# A two-helix minibinder against a HEPN domain-containing protein

## The starting design and how it sits

The starting design is a 67-residue minibinder that lays two helices against its target, a HEPN domain-containing protein from Candidatus Woesearchaeota. The target sequence shown may be a single domain of that protein.

Target: MKESLDKATEELKRIDHLVFVSLKYTRTADVLKSIIQRTINTFSFGFEALLIYAKEQKLITDFPENLALRCNILKEIFPDKKELHEYIDYYLKLRKIMRAEYTQREEYRRHVTMSVVIEGEPIDITMDSAKEDFEMLNGFIKYVNEFIFGKPEEEY

Starting design: SRYLRRLEREFDAKVAEHAAVDKQYMDALDEGAPPAKVRRLYREVMRLVAEGDRLEAQIDEEEARLN

Co-folded model of the target and the binder:
């Protein structure tokens, strides 16, 4: 569990740098794409931590390497955890975005945009959306830690 | 203005230098490079950011002066 969470935290630190240092001047679709990939990695490590936790709690005996199957298992063993299901759904959407053909515009400008179409829906990836993903991931890491170890001051 | 164009060329060069060093830093993190190398690259990236900020401010000031 701690190893997976440490890896998630390391990815988040790299996202922080990409969003607030790299994108400051290197405003390209490639950097936006790197942020998305590391966001996907952060979710993957957090979900792995939850699966290891579930195995230790004897809710499952083992889990596969396949990332989509891991998401299905998490939904099955935690059917009432609505926030977890929302993270999973967003993660799966990001994976579709990474596989899609994309266009870019306004590279090296503050409105740099990576555009994809997912199931007929146009989606724009921007510096603002990258910041939103970073903020979401901070909430996600906190969520996973509290899920496994409980909230700070839980002895109430 | 000749001065403004000189500032702009200097800024563009700094942006390119920042991009190159930033890539080295990110690659070093991914490769598990020695901590001393990682710290040196990070300091260089941040120095380039400060220099870029200074040049950008000088460009903004010169543009305002020319109006």
């Amino acid at each position: 569990m701690k190893e997976s969470l440490d890896k998630a935290t390391e990815e988040l630190k790299r996202i922080d740098h990409l969003v607030f240092v790299s994108l400051k001047y290197t405003r390209t679709a490639d950097v936006l794409k790197s942020i998305i990939q590391r966001t996907i990695n952060t979710f993957s490590f957090g979900f792995e931590a939850l699966l290891i936790y579930a195995k230790e709690q004897k809710l499952i005996t083992d889990f596969p390497e396949n990332l989509a199957l891991r998401c299905n298992i998490l939904k099955e063993i935690f059917p009432d955890k609505k926030e977890l299901h929302e993270y999973i759904d967003y993660y799966l959407k990001l994976r579709k975005i990474m596989r899609a053909e994309y266009t870019q515009r306004e590279e090296y400008r503050r409105h740099v945009t990576m555009s994809v179409v997912i199931e007929g829906e146009p989606i724009d990836i921007t510096m603002d959306s990258a910041k939103e993903d970073f903020e979401m991931l901070n909430g996600f890491i906190k969520y996973v830690n509290e899920f496994i170890f409980g909230k700070p001051e839980e002895e109430y | 203005s000749r001065y403004l164009r000189r500032l702009e060329r200097e800024f563009d060069a700094k942006v390119a230098e920042h991009a190159a060093v930033d890539k080295q830093y990110m690659d070093a993190l991914d490769e598990g490079a020695p901590p001393a190398k990682v710290r040196r690259l990070y300091r260089e990236v941040m120095r380039l950011v400060a220099e870029g900020d200074r040049l950008e401010a000088q460009i903004d000031e010169e543009e305002a002066r020319l109006n």

On binder helix 1, Phe11, Val15 and His18 gather around Tyr25 in a target loop. Further along, Asp22 hydrogen-bonds to target His17 and Ser22, while the binder's own Tyr25, Met26 and Leu29 cover the target helix bearing Arg14, His17 and Leu18. Binder Asp30 forms salt bridges with target Arg14 and Arg38.

On helix 2, Tyr42, Met46 and Val49 rest against target His17, Val21 and Lys24, respectively, and Asp53 engages target Lys24 and Tyr25.

The structures and the effect of every mutation are computed predictions, not measurements. Each round mutates the best design so far and is judged against it.

## Facing the target's helices

Round 1. What does V45W do in binder helix 2?

Result: The mutant is a far poorer predicted binder and is discarded. Val45 only grazes target His17 and Val21, and with tryptophan the binder cannot be placed reliably. The large ring may be hard to accommodate, but there are no dependable contacts to confirm this.

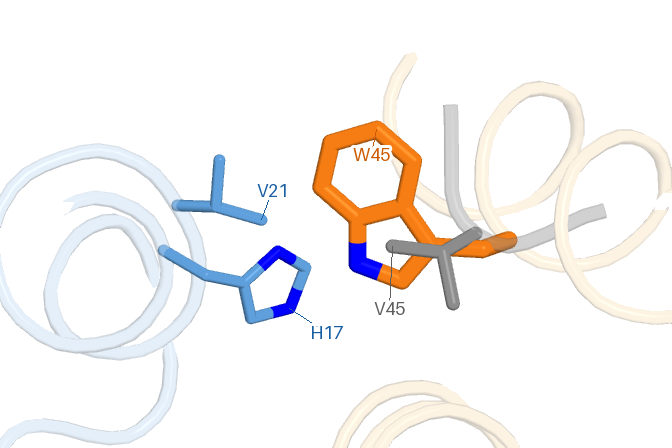
V45W beside target His17 and Val21, with the old side chain gray, the new one orange and target residues blue. These views use one predicted model apiece and draw its polar contacts as dashes; only those that persist from model to model count as bonds in the text.

Round 2. How does L29H, late in helix 1, affect the design?

Result: It is predicted to weaken binding, so leucine stays. Leu29 lies against target Arg14 and hydrogen-bonds to it through the binder backbone, whereas the mutant's placement is uncertain. Leucine plausibly suits arginine's hydrocarbon stem better than a polar ring does.

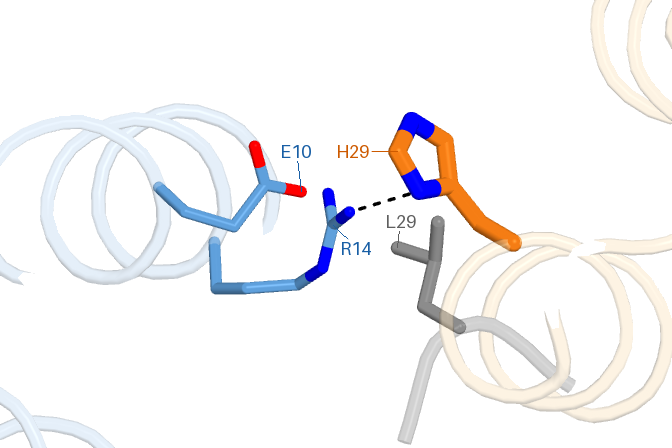
L29H with target Glu10 and Arg14.

Round 3. What follows from D30W at the next binder position?

Result: By the model, this design is less likely to bind, and it is dropped. Asp30 pairs with target Arg14 and Arg38, and no trustworthy complex emerges with tryptophan. Losing a negative charge beside these arginines is a likely cause, though added bulk could contribute.

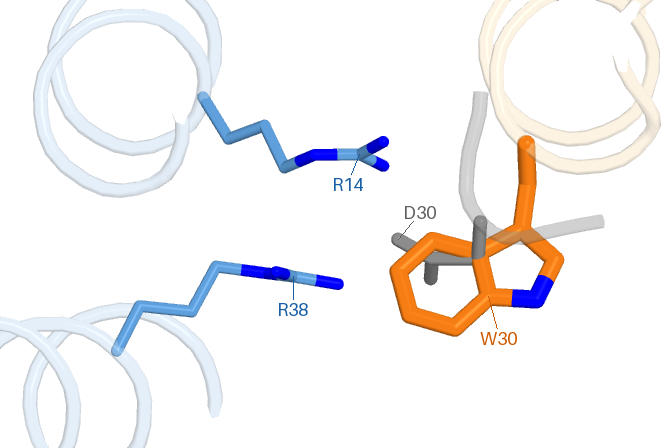
D30W with target Arg14 and Arg38.

## The binder's N-terminus and the Lys24 side of the target

Round 4. Does R2P, at the start of helix 1, make a difference?

Result: Predicted binding is about the same, and the mutation is not kept. Neither arginine nor proline holds a lasting contact with the target, and proline is often tolerated in a helix's first turn. Binder Met46 loses its contact with target Val21 at no evident cost.

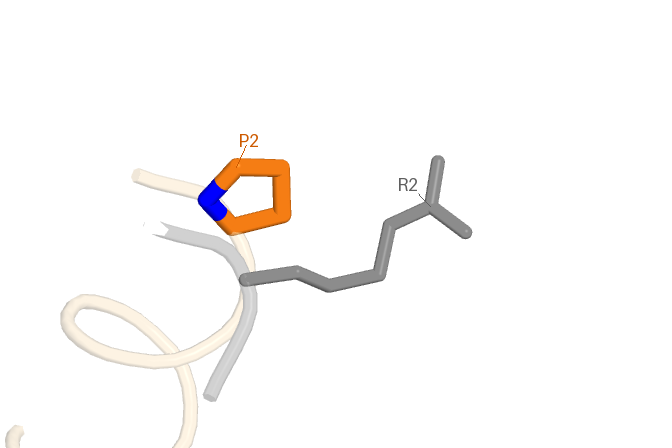
R2P, with no target residue near enough to draw.

Round 5. What happens with D53Y in helix 2?

Result: This mutation is predicted to impair binding and is set aside. Asp53 forms a salt bridge with target Lys24 and hydrogen-bonds to target Tyr25 through backbone and side chain. The mutant has no well-defined position on the target, perhaps because a large neutral ring cannot replace the compact carboxylate.

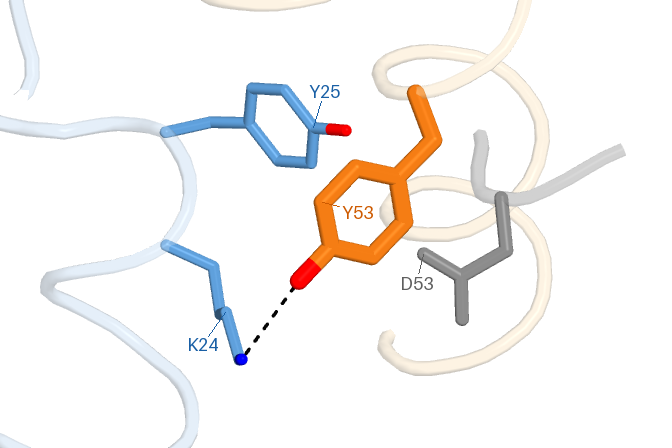
D53Y with target Lys24 and Tyr25.

Round 6. What does V49I, one helical turn earlier, bring?

Result: Predicted binding barely moves, so valine remains. Isoleucine keeps valine's contact with target Lys24 and adds packing against target Tyr25, plus a hydrogen bond to it from the binder backbone. Binder Met46 meanwhile loses touch with target Val21, which may offset those gains.

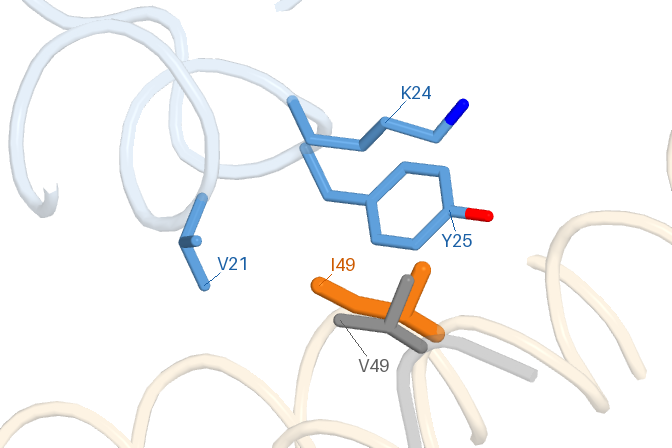
V49I with target Val21, Lys24 and Tyr25.

## Near the target's Arg14 and Arg38

Round 7. How does the binder respond to D30E?

Result: It is about as likely to bind as before, by the model, and Asp30 is retained. Glutamate preserves the salt bridges to target Arg14 and Arg38. Binder His18 gains a hydrogen bond to the target Val21 backbone and binder Glu56 reaches target Arg27 and Arg110, while target Arg14 loses its Met26 packing and Leu29 hydrogen bond. Taken with D30W, this suggests that charge matters more here than exact length.

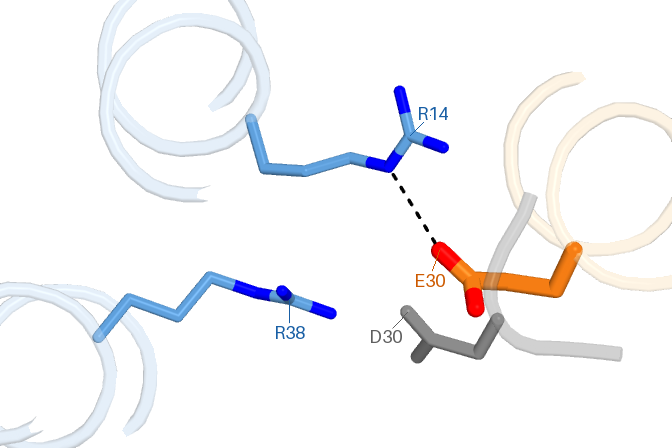
D30E with target Arg14 and Arg38.

Round 8. What about D27Q, which neutralizes a nearby binder aspartate?

Result: The prediction is essentially unchanged, and the starting design stands. Neither side chain engages the target consistently, so this charge, unlike that of Asp30, appears to have no partner to lose.

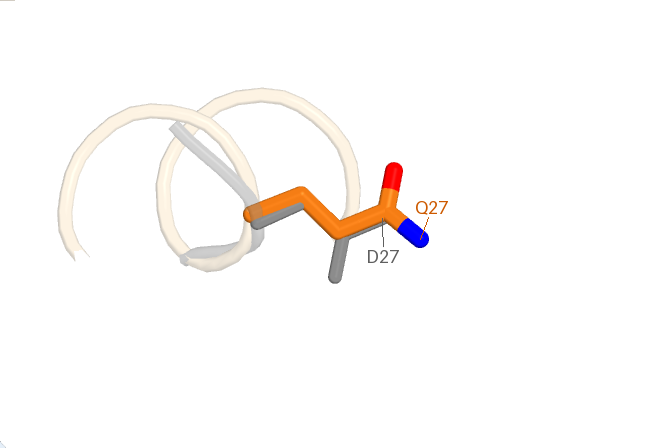
D27Q, with no target residue within drawing distance.

## Around the target's Tyr25 loop

Round 9. What is the effect of V49S, which puts a small polar residue on helix 2?

Result: The mutant is a comparable predicted binder and is not adopted. Valine's packing against target Lys24 gives way to a hydrogen bond from the binder backbone to target Tyr25. Binder His18 and Ala19 also settle against target Val21 and Thr26, respectively. With isoleucine and serine both tolerated, position 49 seems undemanding.

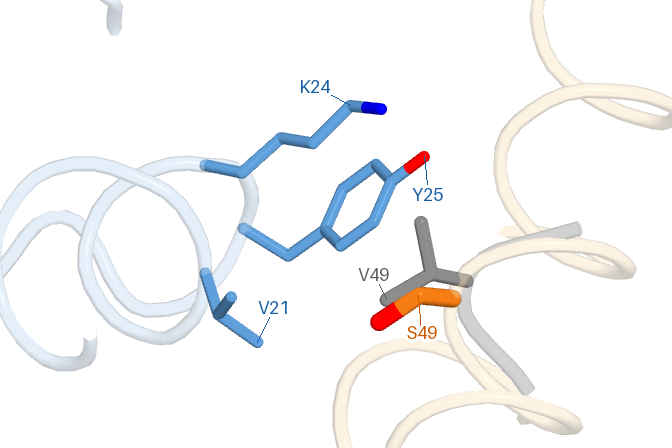
V49S with target Val21, Lys24 and Tyr25.

Round 10. What does V15Q do on helix 1?

Result: It is predicted to strengthen binding greatly and gives the new best design so far. Val15 simply rests on target Tyr25, whereas glutamine hydrogen-bonds to the backbones of target Tyr25 and Tyr108 and lies against Tyr108. Nearby, binder His18 gains hydrogen bonds to target Thr26 and the Val21 backbone, and binder Ala19 meets Thr26. Glutamine's amide can both donate and accept hydrogen bonds, which probably lets it bridge the target's loops.

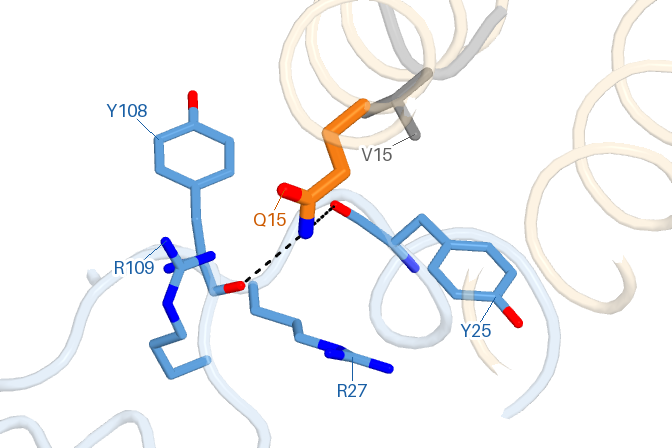
V15Q with target Tyr25, Arg27, Tyr108 and Arg109.

## The target's His17, Val21 and Ser22 patch

Round 11. With Gln15 carried forward, how does V45F fare?

Result: The design becomes far less likely to bind, by the model, and valine stays. Val45's light touch on target His17 and Val21 is replaced by a complex too uncertain to interpret. The outcome echoes V45W, but the contacts do not reveal its cause.

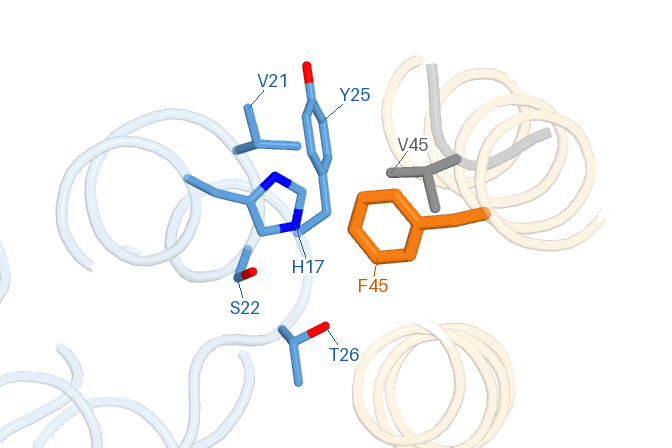
V45F with target His17, Val21, Ser22, Tyr25 and Thr26.

Round 12. What comes of D22A in helix 1?

Result: Binding is predicted to weaken sharply, so aspartate is retained. Asp22 hydrogen-bonds to target His17 and Ser22 and sits against Ser22, while the alanine mutant finds no reliable placement. A methyl group cannot form those bonds, which suggests that they anchor this stretch of the helix.

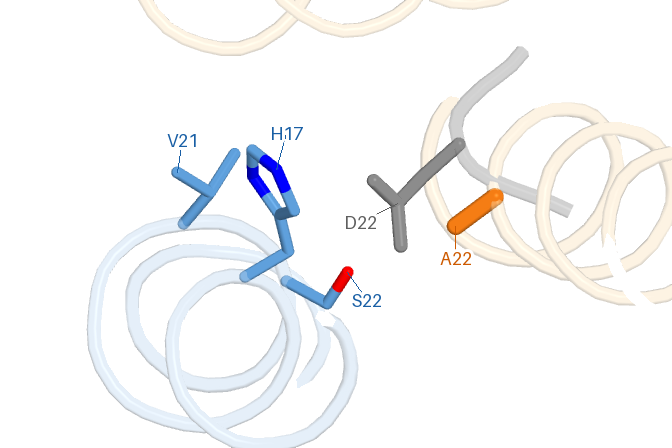
D22A with target His17, Val21 and Ser22.

Round 13. Back on helix 2, what does V45Y do?

Result: Predicted binding stays roughly level, and the mutation is left behind. Where valine skims target His17 and Val21, tyrosine hydrogen-bonds to target Thr26 and the Ser22 backbone. Helix 1 contacts shift too: Phe11 moves from target Tyr25 to Arg109, Asp12 meets target Tyr108, Gln15 trades its bond to the target Tyr108 backbone for one to that of Arg27, and His18 loses its bond to target Val21.

Bulk alone therefore cannot explain the tryptophan and phenylalanine outcomes. Tyrosine's hydroxyl may repay the cost of fitting a ring here.

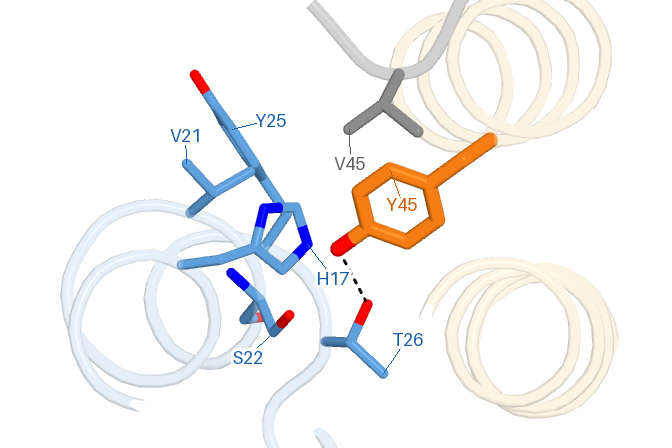
V45Y with target His17, Val21, Ser22, Tyr25 and Thr26.

## Toward the target's Tyr108 and Arg110 loop

Round 14. How does Q15I, a branched hydrophobic residue on helix 1, compare?

Result: It makes a much poorer predicted binder and is rejected. Isoleucine leans on target Tyr25, as valine does, but lacks glutamine's hydrogen bonds and Tyr108 contact. Binder His18 also loses its bond to the target Val21 backbone, and binder Tyr42 and Asp53 stop packing against target His17 and Tyr25, respectively. Hydrophobic contact appears to be no substitute for the amide.

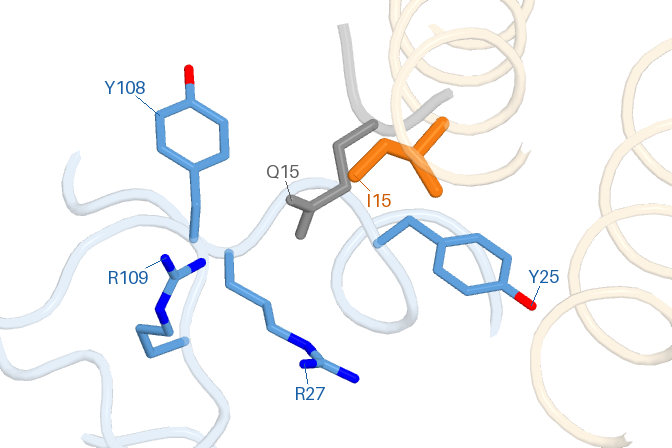
Q15I with target Tyr25, Arg27, Tyr108 and Arg109.

Round 15. And Q15K, with a long, charged side chain?

Result: Lysine is predicted to impair binding severely, so Gln15 stays. It too merely rests on target Tyr25, without glutamine's bonds to the target backbone. Binder His18 loses its packing against target Ser22 and its bond to Thr26, and binder Ala19 leaves Thr26. Length and polarity seem insufficient, perhaps because lysine can donate hydrogen bonds but cannot accept them.

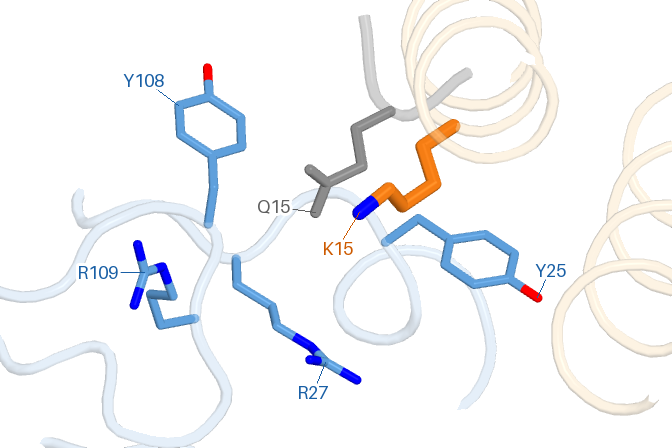
Q15K with target Tyr25, Arg27, Tyr108 and Arg109.

Round 16. What does D60W do toward the end of helix 2?

Result: By the model, the mutant is much less likely to bind, and it is discarded. Asp60 forms a salt bridge with target Arg110, which tryptophan hardly reaches, and binder Glu56 also stops packing against that arginine. Charge pairing probably secures this edge of the interface.

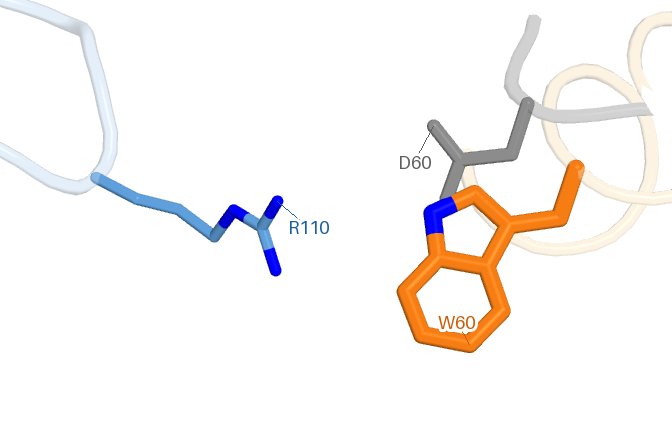
D60W with target Arg110.

## Opposite the target's Tyr25 and Ser22

Round 17. What happens when G52L adds a side chain to helix 2?

Result: The mutant is a better predicted binder and becomes the best design so far. Glycine scarcely meets target Tyr25, whereas leucine packs against it, and binder Glu56 gains a hydrogen bond to the same tyrosine. Leucine likely fills spare room beside the ring, and it may also steady the helix better than flexible glycine.

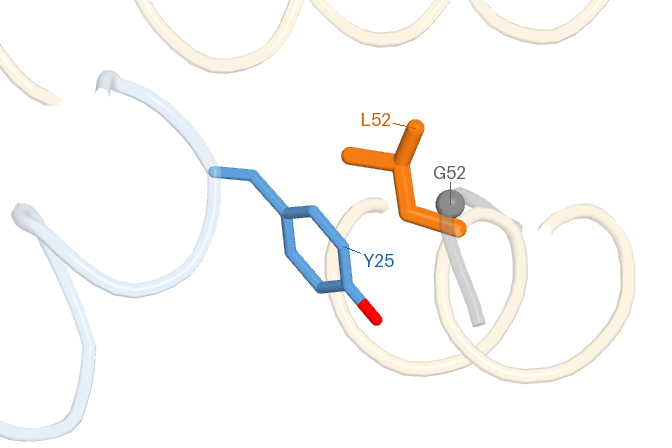
G52L with target Tyr25.

Round 18. With Gln15 and Leu52 in the binder, what is the effect of D22Q?

Result: It is predicted to weaken binding and is not kept. Glutamine preserves aspartate's packing and hydrogen bond with target Ser22 but loses the bond to target His17. Together with D22A, this suggests that the site prefers a short carboxylate able to engage both.

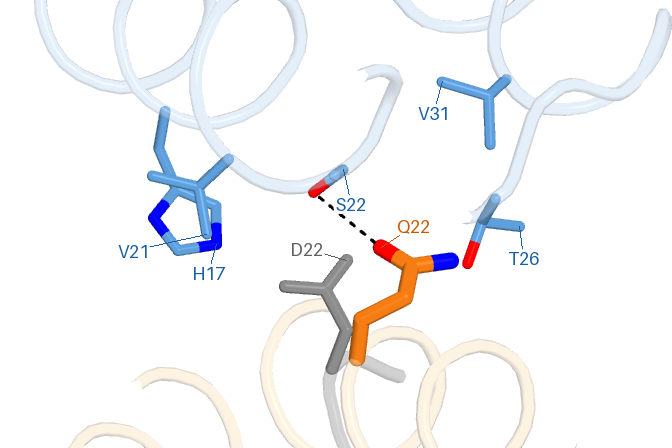
D22Q with target His17, Val21, Ser22, Thr26 and Val31.

## The whole interface

The best design overall is V15Q/G52L, a far better predicted binder than the starting design, with a confidently modelled interface.

Final design: SRYLRRLEREFDAKQAEHAAVDKQYMDALDEGAPPAKVRRLYREVMRLVAELDRLEAQIDEEEARLN

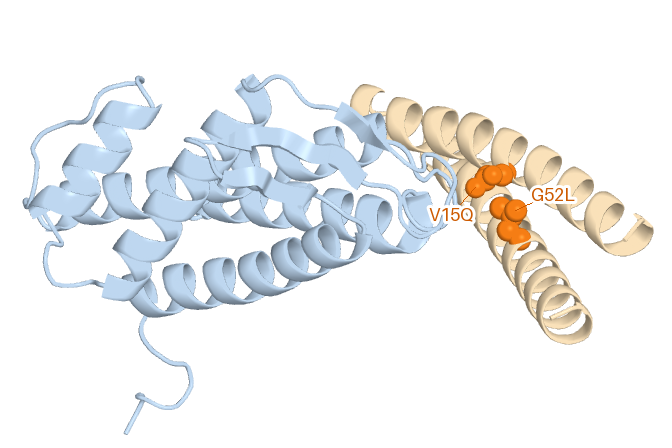
The final complex, with the target pale blue, the binder pale orange and the V15Q/G52L side chains as orange spheres.

At the target's loops, the predictions favor glutamine at binder position 15 to bond with the backbones of target Tyr25 and Tyr108; valine, isoleucine and lysine all fall well short. They also favor leucine over glycine at position 52, where it joins binder Phe11 and His18 around target Tyr25.

Elsewhere they favor acidic binder residues with specific partners: aspartate at 22 for target His17 and Ser22, aspartate or glutamate at 30 for target Arg14 and Arg38, aspartate at 53 for target Lys24 and Tyr25, and aspartate at 60 for target Arg110. Leucine is preferred to histidine at 29, against target Arg14. Binder positions 2, 27 and 49 accept the mutations tried without clear benefit.

The predictions argue against trading the charge-paired acids for aromatic rings, and against alanine or glutamine at 22. At position 45, they allow valine or a hydrogen-bonding tyrosine but strongly disfavor phenylalanine and tryptophan.